# Substitutions in a minibinder against I-Kappa-B like protein I1

This site on I-Kappa-B like protein I1 mixes nonpolar and aromatic side chains, many on loops, with polar groups and charges of both signs. A binder has to cover the greasy surface while accommodating the polar groups beside it. All structures and binding outcomes here were computed rather than measured.

Target sequence: MVPPEEIASASNPDIEGENILHFLCREGDITDLMAFKNVISDANRHLVLQFNRHGKQCVHIVSNPGIADPQEKLKLLMEWGADINGQERVFGNTPLHIAAYTQNHKLATWLCNQPGINMGISNYLFKTPYYVACERHDIKIMNILRAKGGQCRIYRCNEAWLFTRNY

Starting design, a two-helix minibinder of 64 residues: MLTYDQQLDLFFAEFDRINAEYERRLAEGGDPKEIKRDYLAEMDRLQNENRDVYYGEAELRRQQ

Here is the predicted structure of the unmutated complex.
Amino acid sequence: MVPPEEIASASNPDIEGENILHFLCREGDITDLMAFKNVISDANRHLVLQFNRHGKQCVHIVSNPGIADPQEKLKLLMEWGADINGQERVFGNTPLHIAAYTQNHKLATWLCNQPGINMGISNYLFKTPYYVACERHDIKIMNILRAKGGQCRIYRCNEAWLFTRNY
Amino acid sequence: MLTYDQQLDLFFAEFDRINAEYERRLAEGGDPKEIKRDYLAEMDRLQNENRDVYYGEAELRRQQ
Repeated sequence: MVPPEEIASASNPDIEGENILHFLCREGDITDLMAFKNVISDANRHLVLQFNRHGKQCVHIVSNPGIADPQEKLKLLMEWGADINGQERVFGNTPLHIAAYTQNHKLATWLCNQPGINMGISNYLFKTPYYVACERHDIKIMNILRAKGGQCRIYRCNEAWLFTRNY
Repeated sequence: MLTYDQQLDLFFAEFDRINAEYERRLAEGGDPKEIKRDYLAEMDRLQNENRDVYYGEAELRRQQ
């Protein structure tokens, strides 16, 4: 367990813009992140929404391939005020976009069952998670999104070819 | 073989180049619609060609 004074010291971003939650989300497991639960407060809750030097919040880091306990970490982060619909600063991708781009079917399913999930958010390239799944020919994610009432406000799969003319 | 940090540096160098080219072409008075189309195509290419770098930190660091 991380001592309280070490937690308080590590709450400030390091010189590379990462805070303790970014590190725990990337390198730790759920038990490491649960240790922080006892010290979260109004003074440090903002860390949950902070972007690192690569434009990512904790929710994006946890959504990357190879991260331990992603669903459990996301649940805990949301309890602390994280935005499950947050867009990272480089491409504007939400966790659901990341699941679609990396073809993470388990995470996509879990995300679609979360309260407040907004499957209609377009990234900075005007692509919804459904459009990304179409583009990647990922029928399983397309079906997951449709089954949960997902909407593509910019593209639908049967319309995708009308918008590929100039790339 | 490049480390993850070196790969990420190259990724953000290309990201910065694409943004700088966009701004340069606007400043030179080019057609805004064509410039935006090229910019979006370049950013789409960057994301699709670099998924393993931008999203794969944990996996790449284990390989390093």

Each trial made two substitutions in the binder and was compared with the working design, the best sequence up to that point.

## Trial 1: E57→F and E59→Y

The predicted effect of E57→F with E59→Y on affinity was detrimental. On helix 2, E57 had formed a salt bridge with target R26, whereas F57 lay against target P65 and T102. Y59 found no steady partner. Losing the charge pair may have outweighed the new packing.

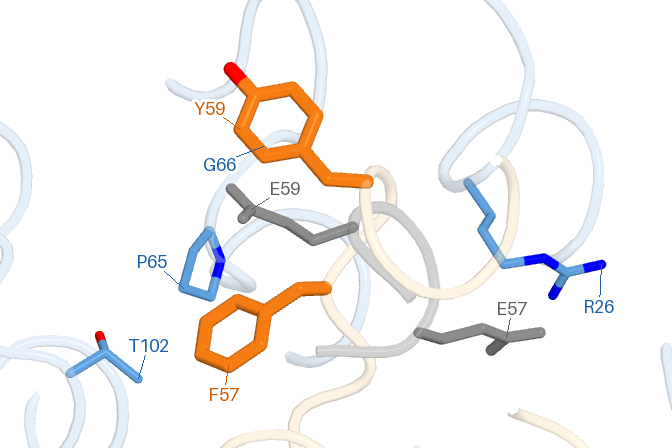
E57→F and E59→Y near target R26, P65, G66 and T102, with old side chains gray, new ones orange and target residues blue. Dashes in these pictures mark polar contacts in a single prediction; a bond that most other predictions lack is treated as absent in the text.

## Trial 2: F11→S and E59→M

Relative to the working design, F11→S with E59→M reduced predicted binding. On helix 1, F11 had covered target V90 and F91, which the small serine did not. M59 gained packing against target P65 and G66, but binder Y54 lost hydrogen bonds. Uncovering the nonpolar patch was a likely cost.

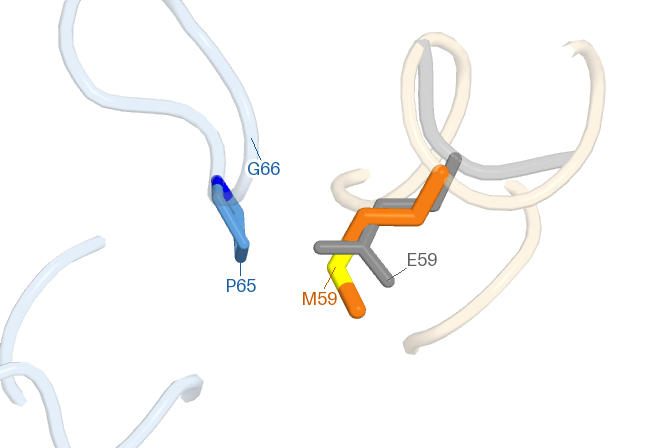
E59→M beside target P65 and G66.

## Trial 3: F15→Y and Q64→E

F15→Y with Q64→E was predicted to strengthen binding, and both were carried forward. Y15 kept the helix 1 contact with target V90, while terminal residue 64 had no lasting contact in either form. Binder E59 settled against target P65, but the contacts offered little explanation for the gain.

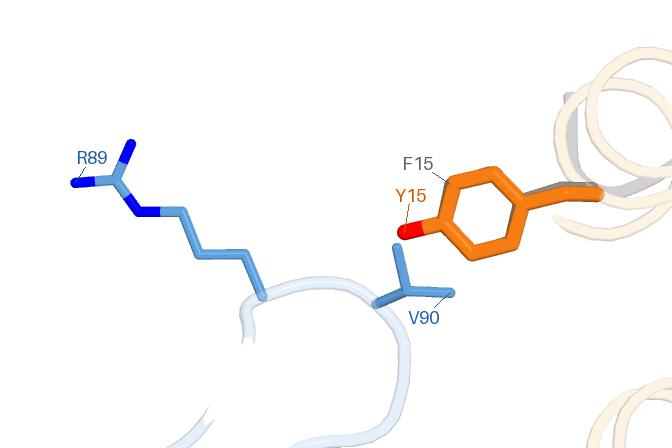
F15→Y beside target R89 and V90.

## Trial 4: Y15→M and R37→F

The computed effect of Y15→M with R37→F was unfavorable. M15 only grazed target V90, suggesting that a flexible chain covered it less well than a ring. On helix 2, residue 37 shifted its contact from target F163 to R165.

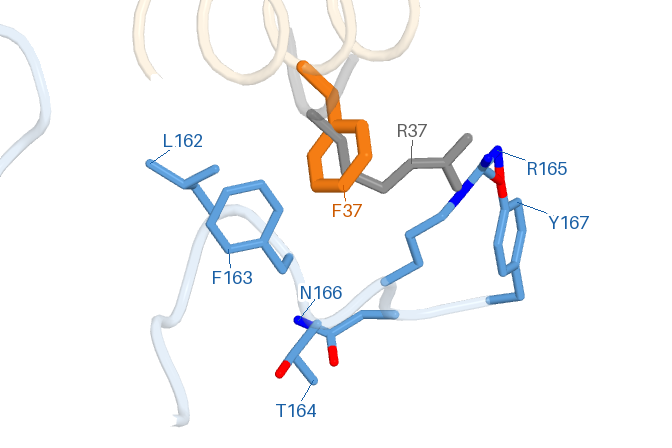
R37→F near target F163, R165 and Y167.

## Trial 5: L8→S and P32→E

The L8→S, P32→E variant improved modelled binding and became the working design. On helix 1, S8 hydrogen-bonded to target H54, where leucine had only packed. Binder Y4 also reached H54, and binder D5 paired with target R53. Residue 32 stayed off the interface. A small hydroxyl plausibly suited the polar histidine, although neither substitution was tested alone.

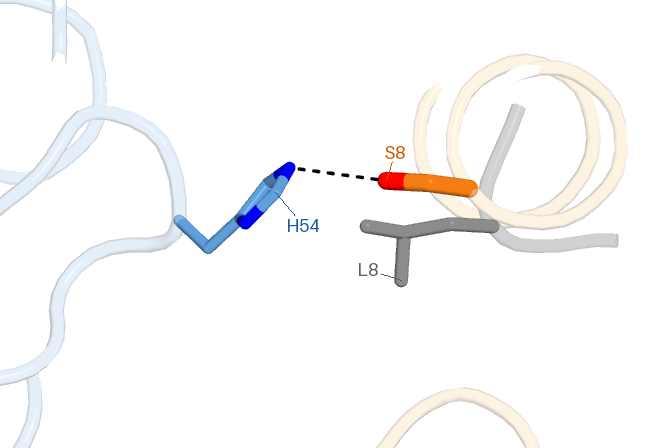
L8→S beside target H54.

## Trial 6: Y22→R and L40→K

Y22→R with L40→K greatly weakened predicted binding, and the binder could not be placed reliably. Y22 had merely brushed target M1, but L40 on helix 2 had rested against target L125 and F126. A lysine charge was probably costly beside those hydrophobic side chains.

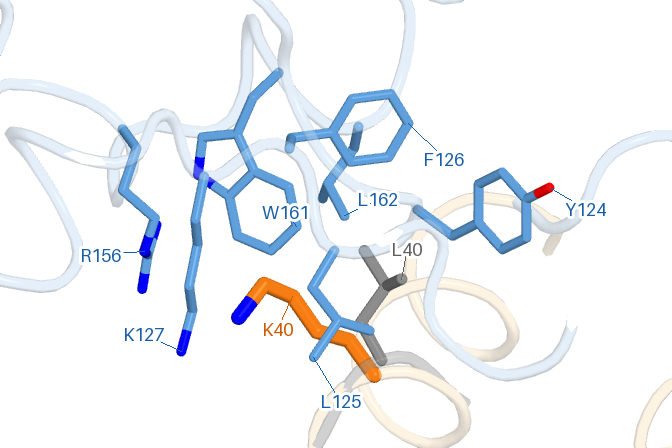
L40→K laid onto the earlier design's pose, near target L125, F126 and K127.

## Trial 7: D44→Y and Y55→H

The expected effect of D44→Y with Y55→H was severely detrimental, leaving no trustworthy model of the complex. D44 had formed a salt bridge with target K127, and Y55 had nestled among target P65, I98, Y101 and T102. Removing the charge or introducing a smaller, more polar ring could each have undermined helix 2's fit.

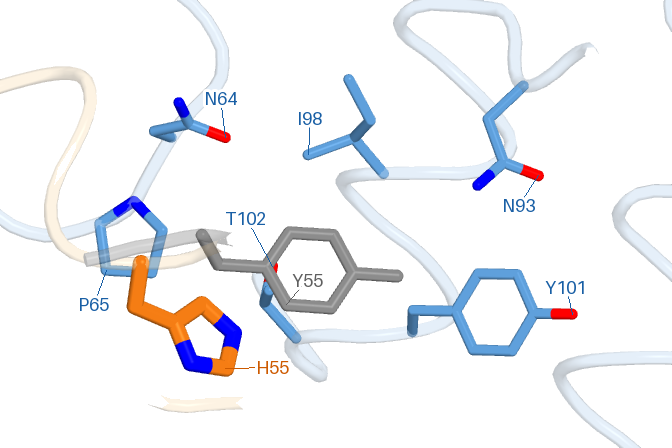
Y55→H laid onto the earlier design's pose, near target P65, I98, Y101 and T102.

## Trial 8: Y39→R and Q47→F

Compared with the working design, Y39→R with Q47→F lowered predicted affinity. Midway along helix 2, F47 kept glutamine's packing against target F91 and Y101 without its hydrogen bond to target N93. Neighboring binder residues D44 and L46 lost packing, perhaps because of the bulky ring. R39 also gave up tyrosine's contact with target V2.

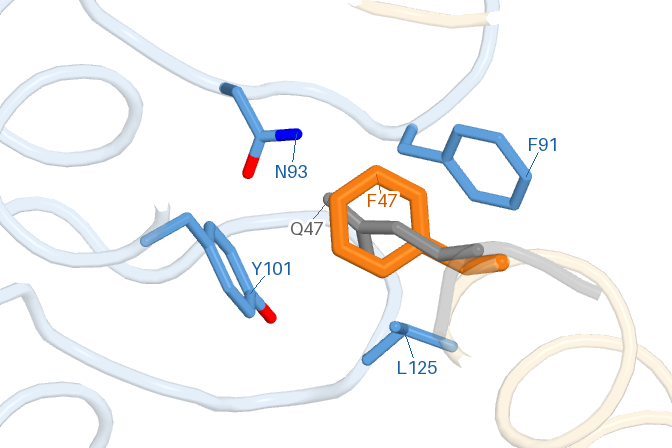
Q47→F among target F91, N93, Y101 and L125.

## Trial 9: E57→F and A58→Y

E57→F with A58→Y sharply weakened modelled binding. Both original residues had touched target R26, with E57 supplying a salt bridge. F57 now had no stable partner, and Y58 lay against target G66. This second loss involving F57 suggested that the target arginine favored an acidic neighbor.

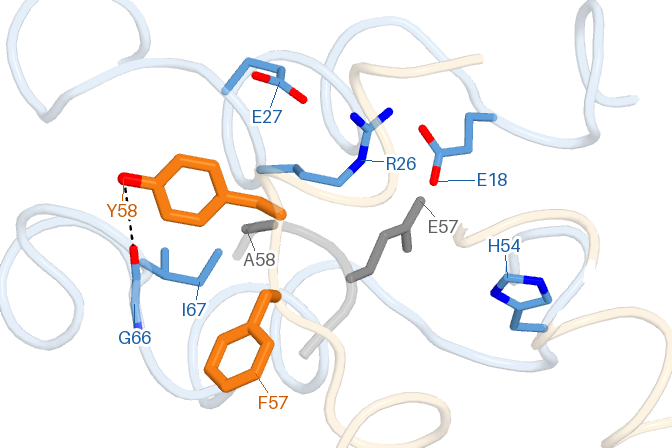
E57→F and A58→Y near target E18, R26 and G66.

## Trial 10: Y15→F and E59→V

No appreciable effect on affinity was expected from Y15→F with E59→V, and neither was kept. F15 still covered target V90, and V59 packed against target P65, which glutamate had only skimmed. The hydroxyl of Y15 appeared dispensable, unless valine compensated for its loss.

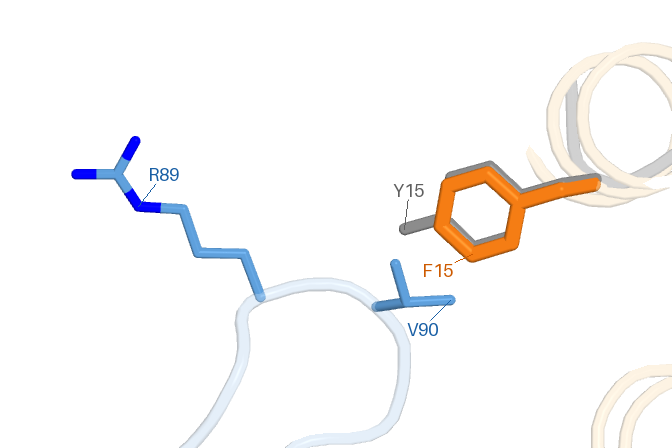
Y15→F beside target R89 and V90.

## Trial 11: F11→W and R61→M

The F11→W, R61→M variant greatly reduced predicted binding and gave no dependable bound arrangement. Tryptophan may have been too large for F11's place against target V90 and F91. R61 had touched target R26 despite their like charges, so its replacement could also have contributed.

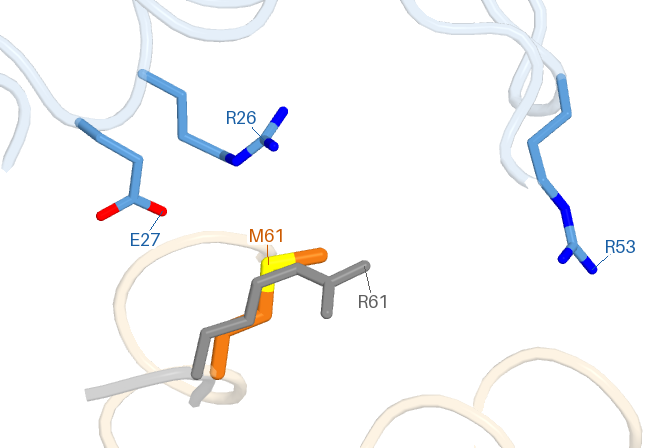
R61→M near target R26, E27 and R53.

## Trial 12: R37→N and Y55→Q

R37→N with Y55→Q was predicted to weaken binding severely, and the binder's placement became uncertain. R37 had paired with target E159, while Y55 had filled the space beside target I98 and T102. Glutamine lacks tyrosine's broad aromatic face, a plausible cause alongside the lost charge.

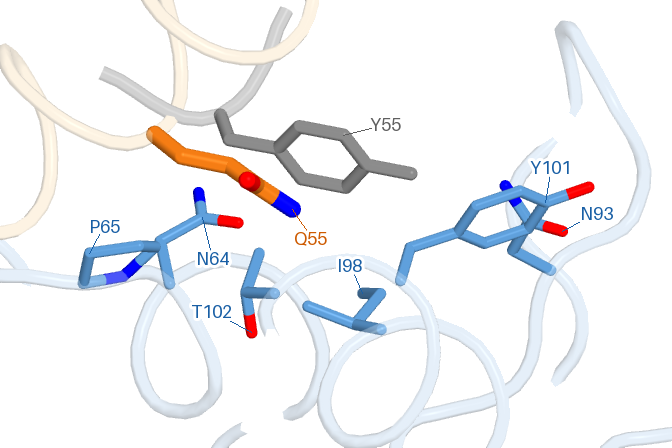
Y55→Q laid onto the earlier design's pose, near target N93, I98, Y101 and T102.

## Trial 13: R51→I and Y54→F

The predicted effect of R51→I with Y54→F was beneficial, and both helix 2 substitutions were carried forward. I51 gave up a hydrogen bond to the target Y101 backbone but removed a positive charge near target R136. F54 lost the hydroxyl's bonds to target E88 and N93, kept its backbone bond to target K56 and added target V90 to its packing. Binder Q47 and Y55 gained hydrogen bonds to target Y101 and N93, respectively. Reduced repulsion, better ring seating or both may have helped.

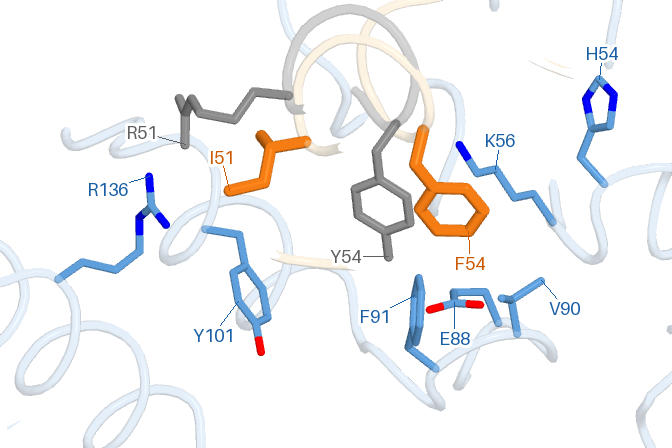
R51→I and Y54→F near target K56, E88, V90, F91 and R136.

## Trial 14: N19→H and R37→F

The N19→H, R37→F variant did essentially nothing to computed binding and was set aside. N19 had only lightly touched target I7, R37 no longer had a steady partner, and neither replacement engaged the target. Both positions appeared peripheral.

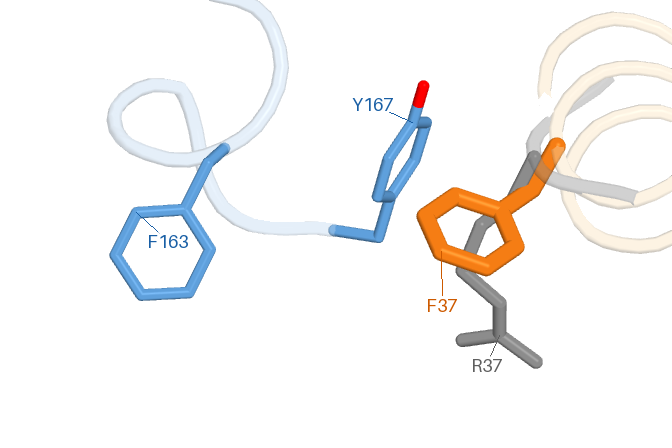
R37→F near target F163 and Y167.

## Trial 15: R37→K and Y55→S

R37→K with Y55→S greatly weakened predicted binding. Y55 had packed against target N64, I98 and T102 and hydrogen-bonded to target N93, whereas serine reached only target P65. Residue 37 kept its charge and remained off the interface, so losing the tyrosine was the likelier cause.

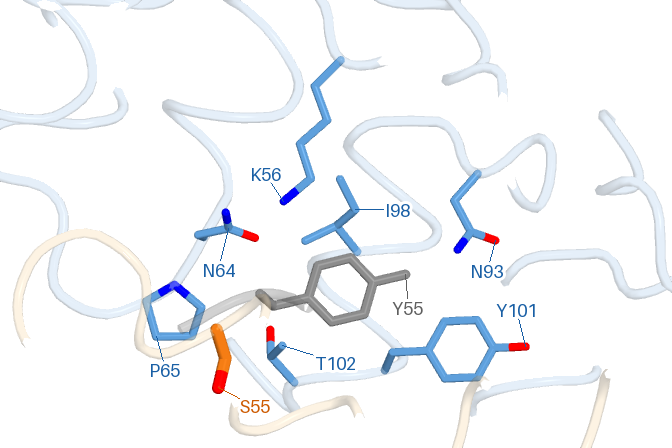
Y55→S among target N64, P65, N93, I98 and T102.

## Trial 16: Y22→N and K36→M

Little effect on affinity was expected from Y22→N with K36→M, and the working design stood. Residue 22 made no steady contact either way. M36 lost lysine's packing against target F126, apparently a minor contact.

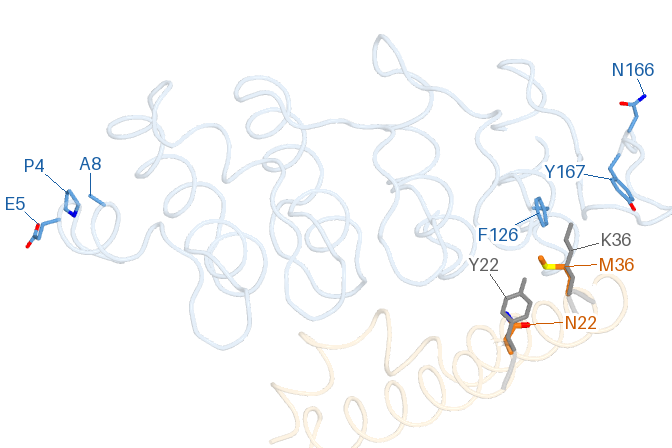
Y22→N and K36→M near target P4, E5, F126 and Y167.

## Trial 17: K33→E and Q47→L

The K33→E, Q47→L variant left predicted binding about the same and was not adopted. Residue 33 remained out of contact. L47 preserved packing against target F91 and Y101 but lost the hydrogen bonds to target N93 and Y101, while binder N48 gained one to target R136. Fit may therefore have mattered more than hydrogen bonding at position 47.

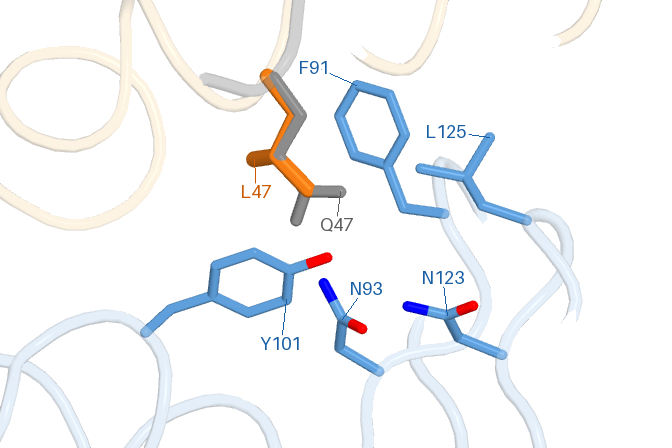
Q47→L among target F91, N93 and Y101.

## The final design

The best design came from trial 13 and carried L8→S, F15→Y, P32→E, R51→I, Y54→F and Q64→E. Its predicted binding was far better than the starting design's, and its interface was modelled with confidence.

Final sequence: MLTYDQQSDLFFAEYDRINAEYERRLAEGGDEKEIKRDYLAEMDRLQNENIDVFYGEAELRRQE

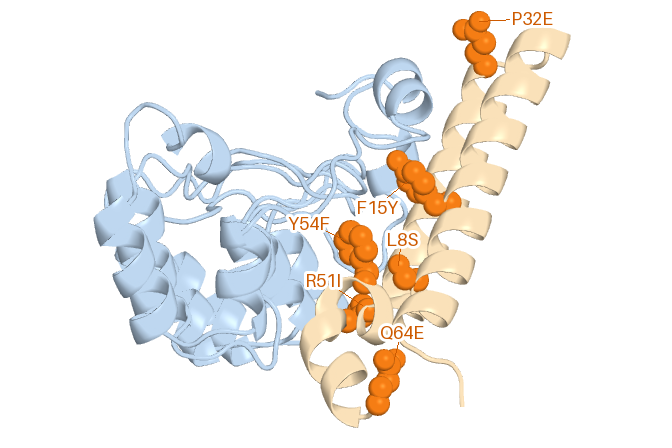
The final complex, with the target pale blue, the binder pale orange and side chains that differ from the start as orange spheres.

## What this target wants from a binder

The predictions favored aromatic rings at binder positions 11, 15 and 54 over the target's V90–F91 patch, supported by the unvaried F12 and L46. They also favored tyrosine at 55, beside target N93, I98 and T102. Every variant replacing it fared far worse, although each carried a second substitution. Leucine suited position 40 against target F126, and position 47 accepted medium-sized glutamine or leucine.

Around this core, the favored designs offered polar partners: S8 for target H54, D44 for target K127 and E57 for target R26, with an uncharged residue at 51 near target R136. With the caution that substitutions came in pairs, the predictions argued against shrinking or enlarging F11, putting a charge at 40, placing a bulky ring at 47, removing the acids at 44 and 57, and replacing Y55.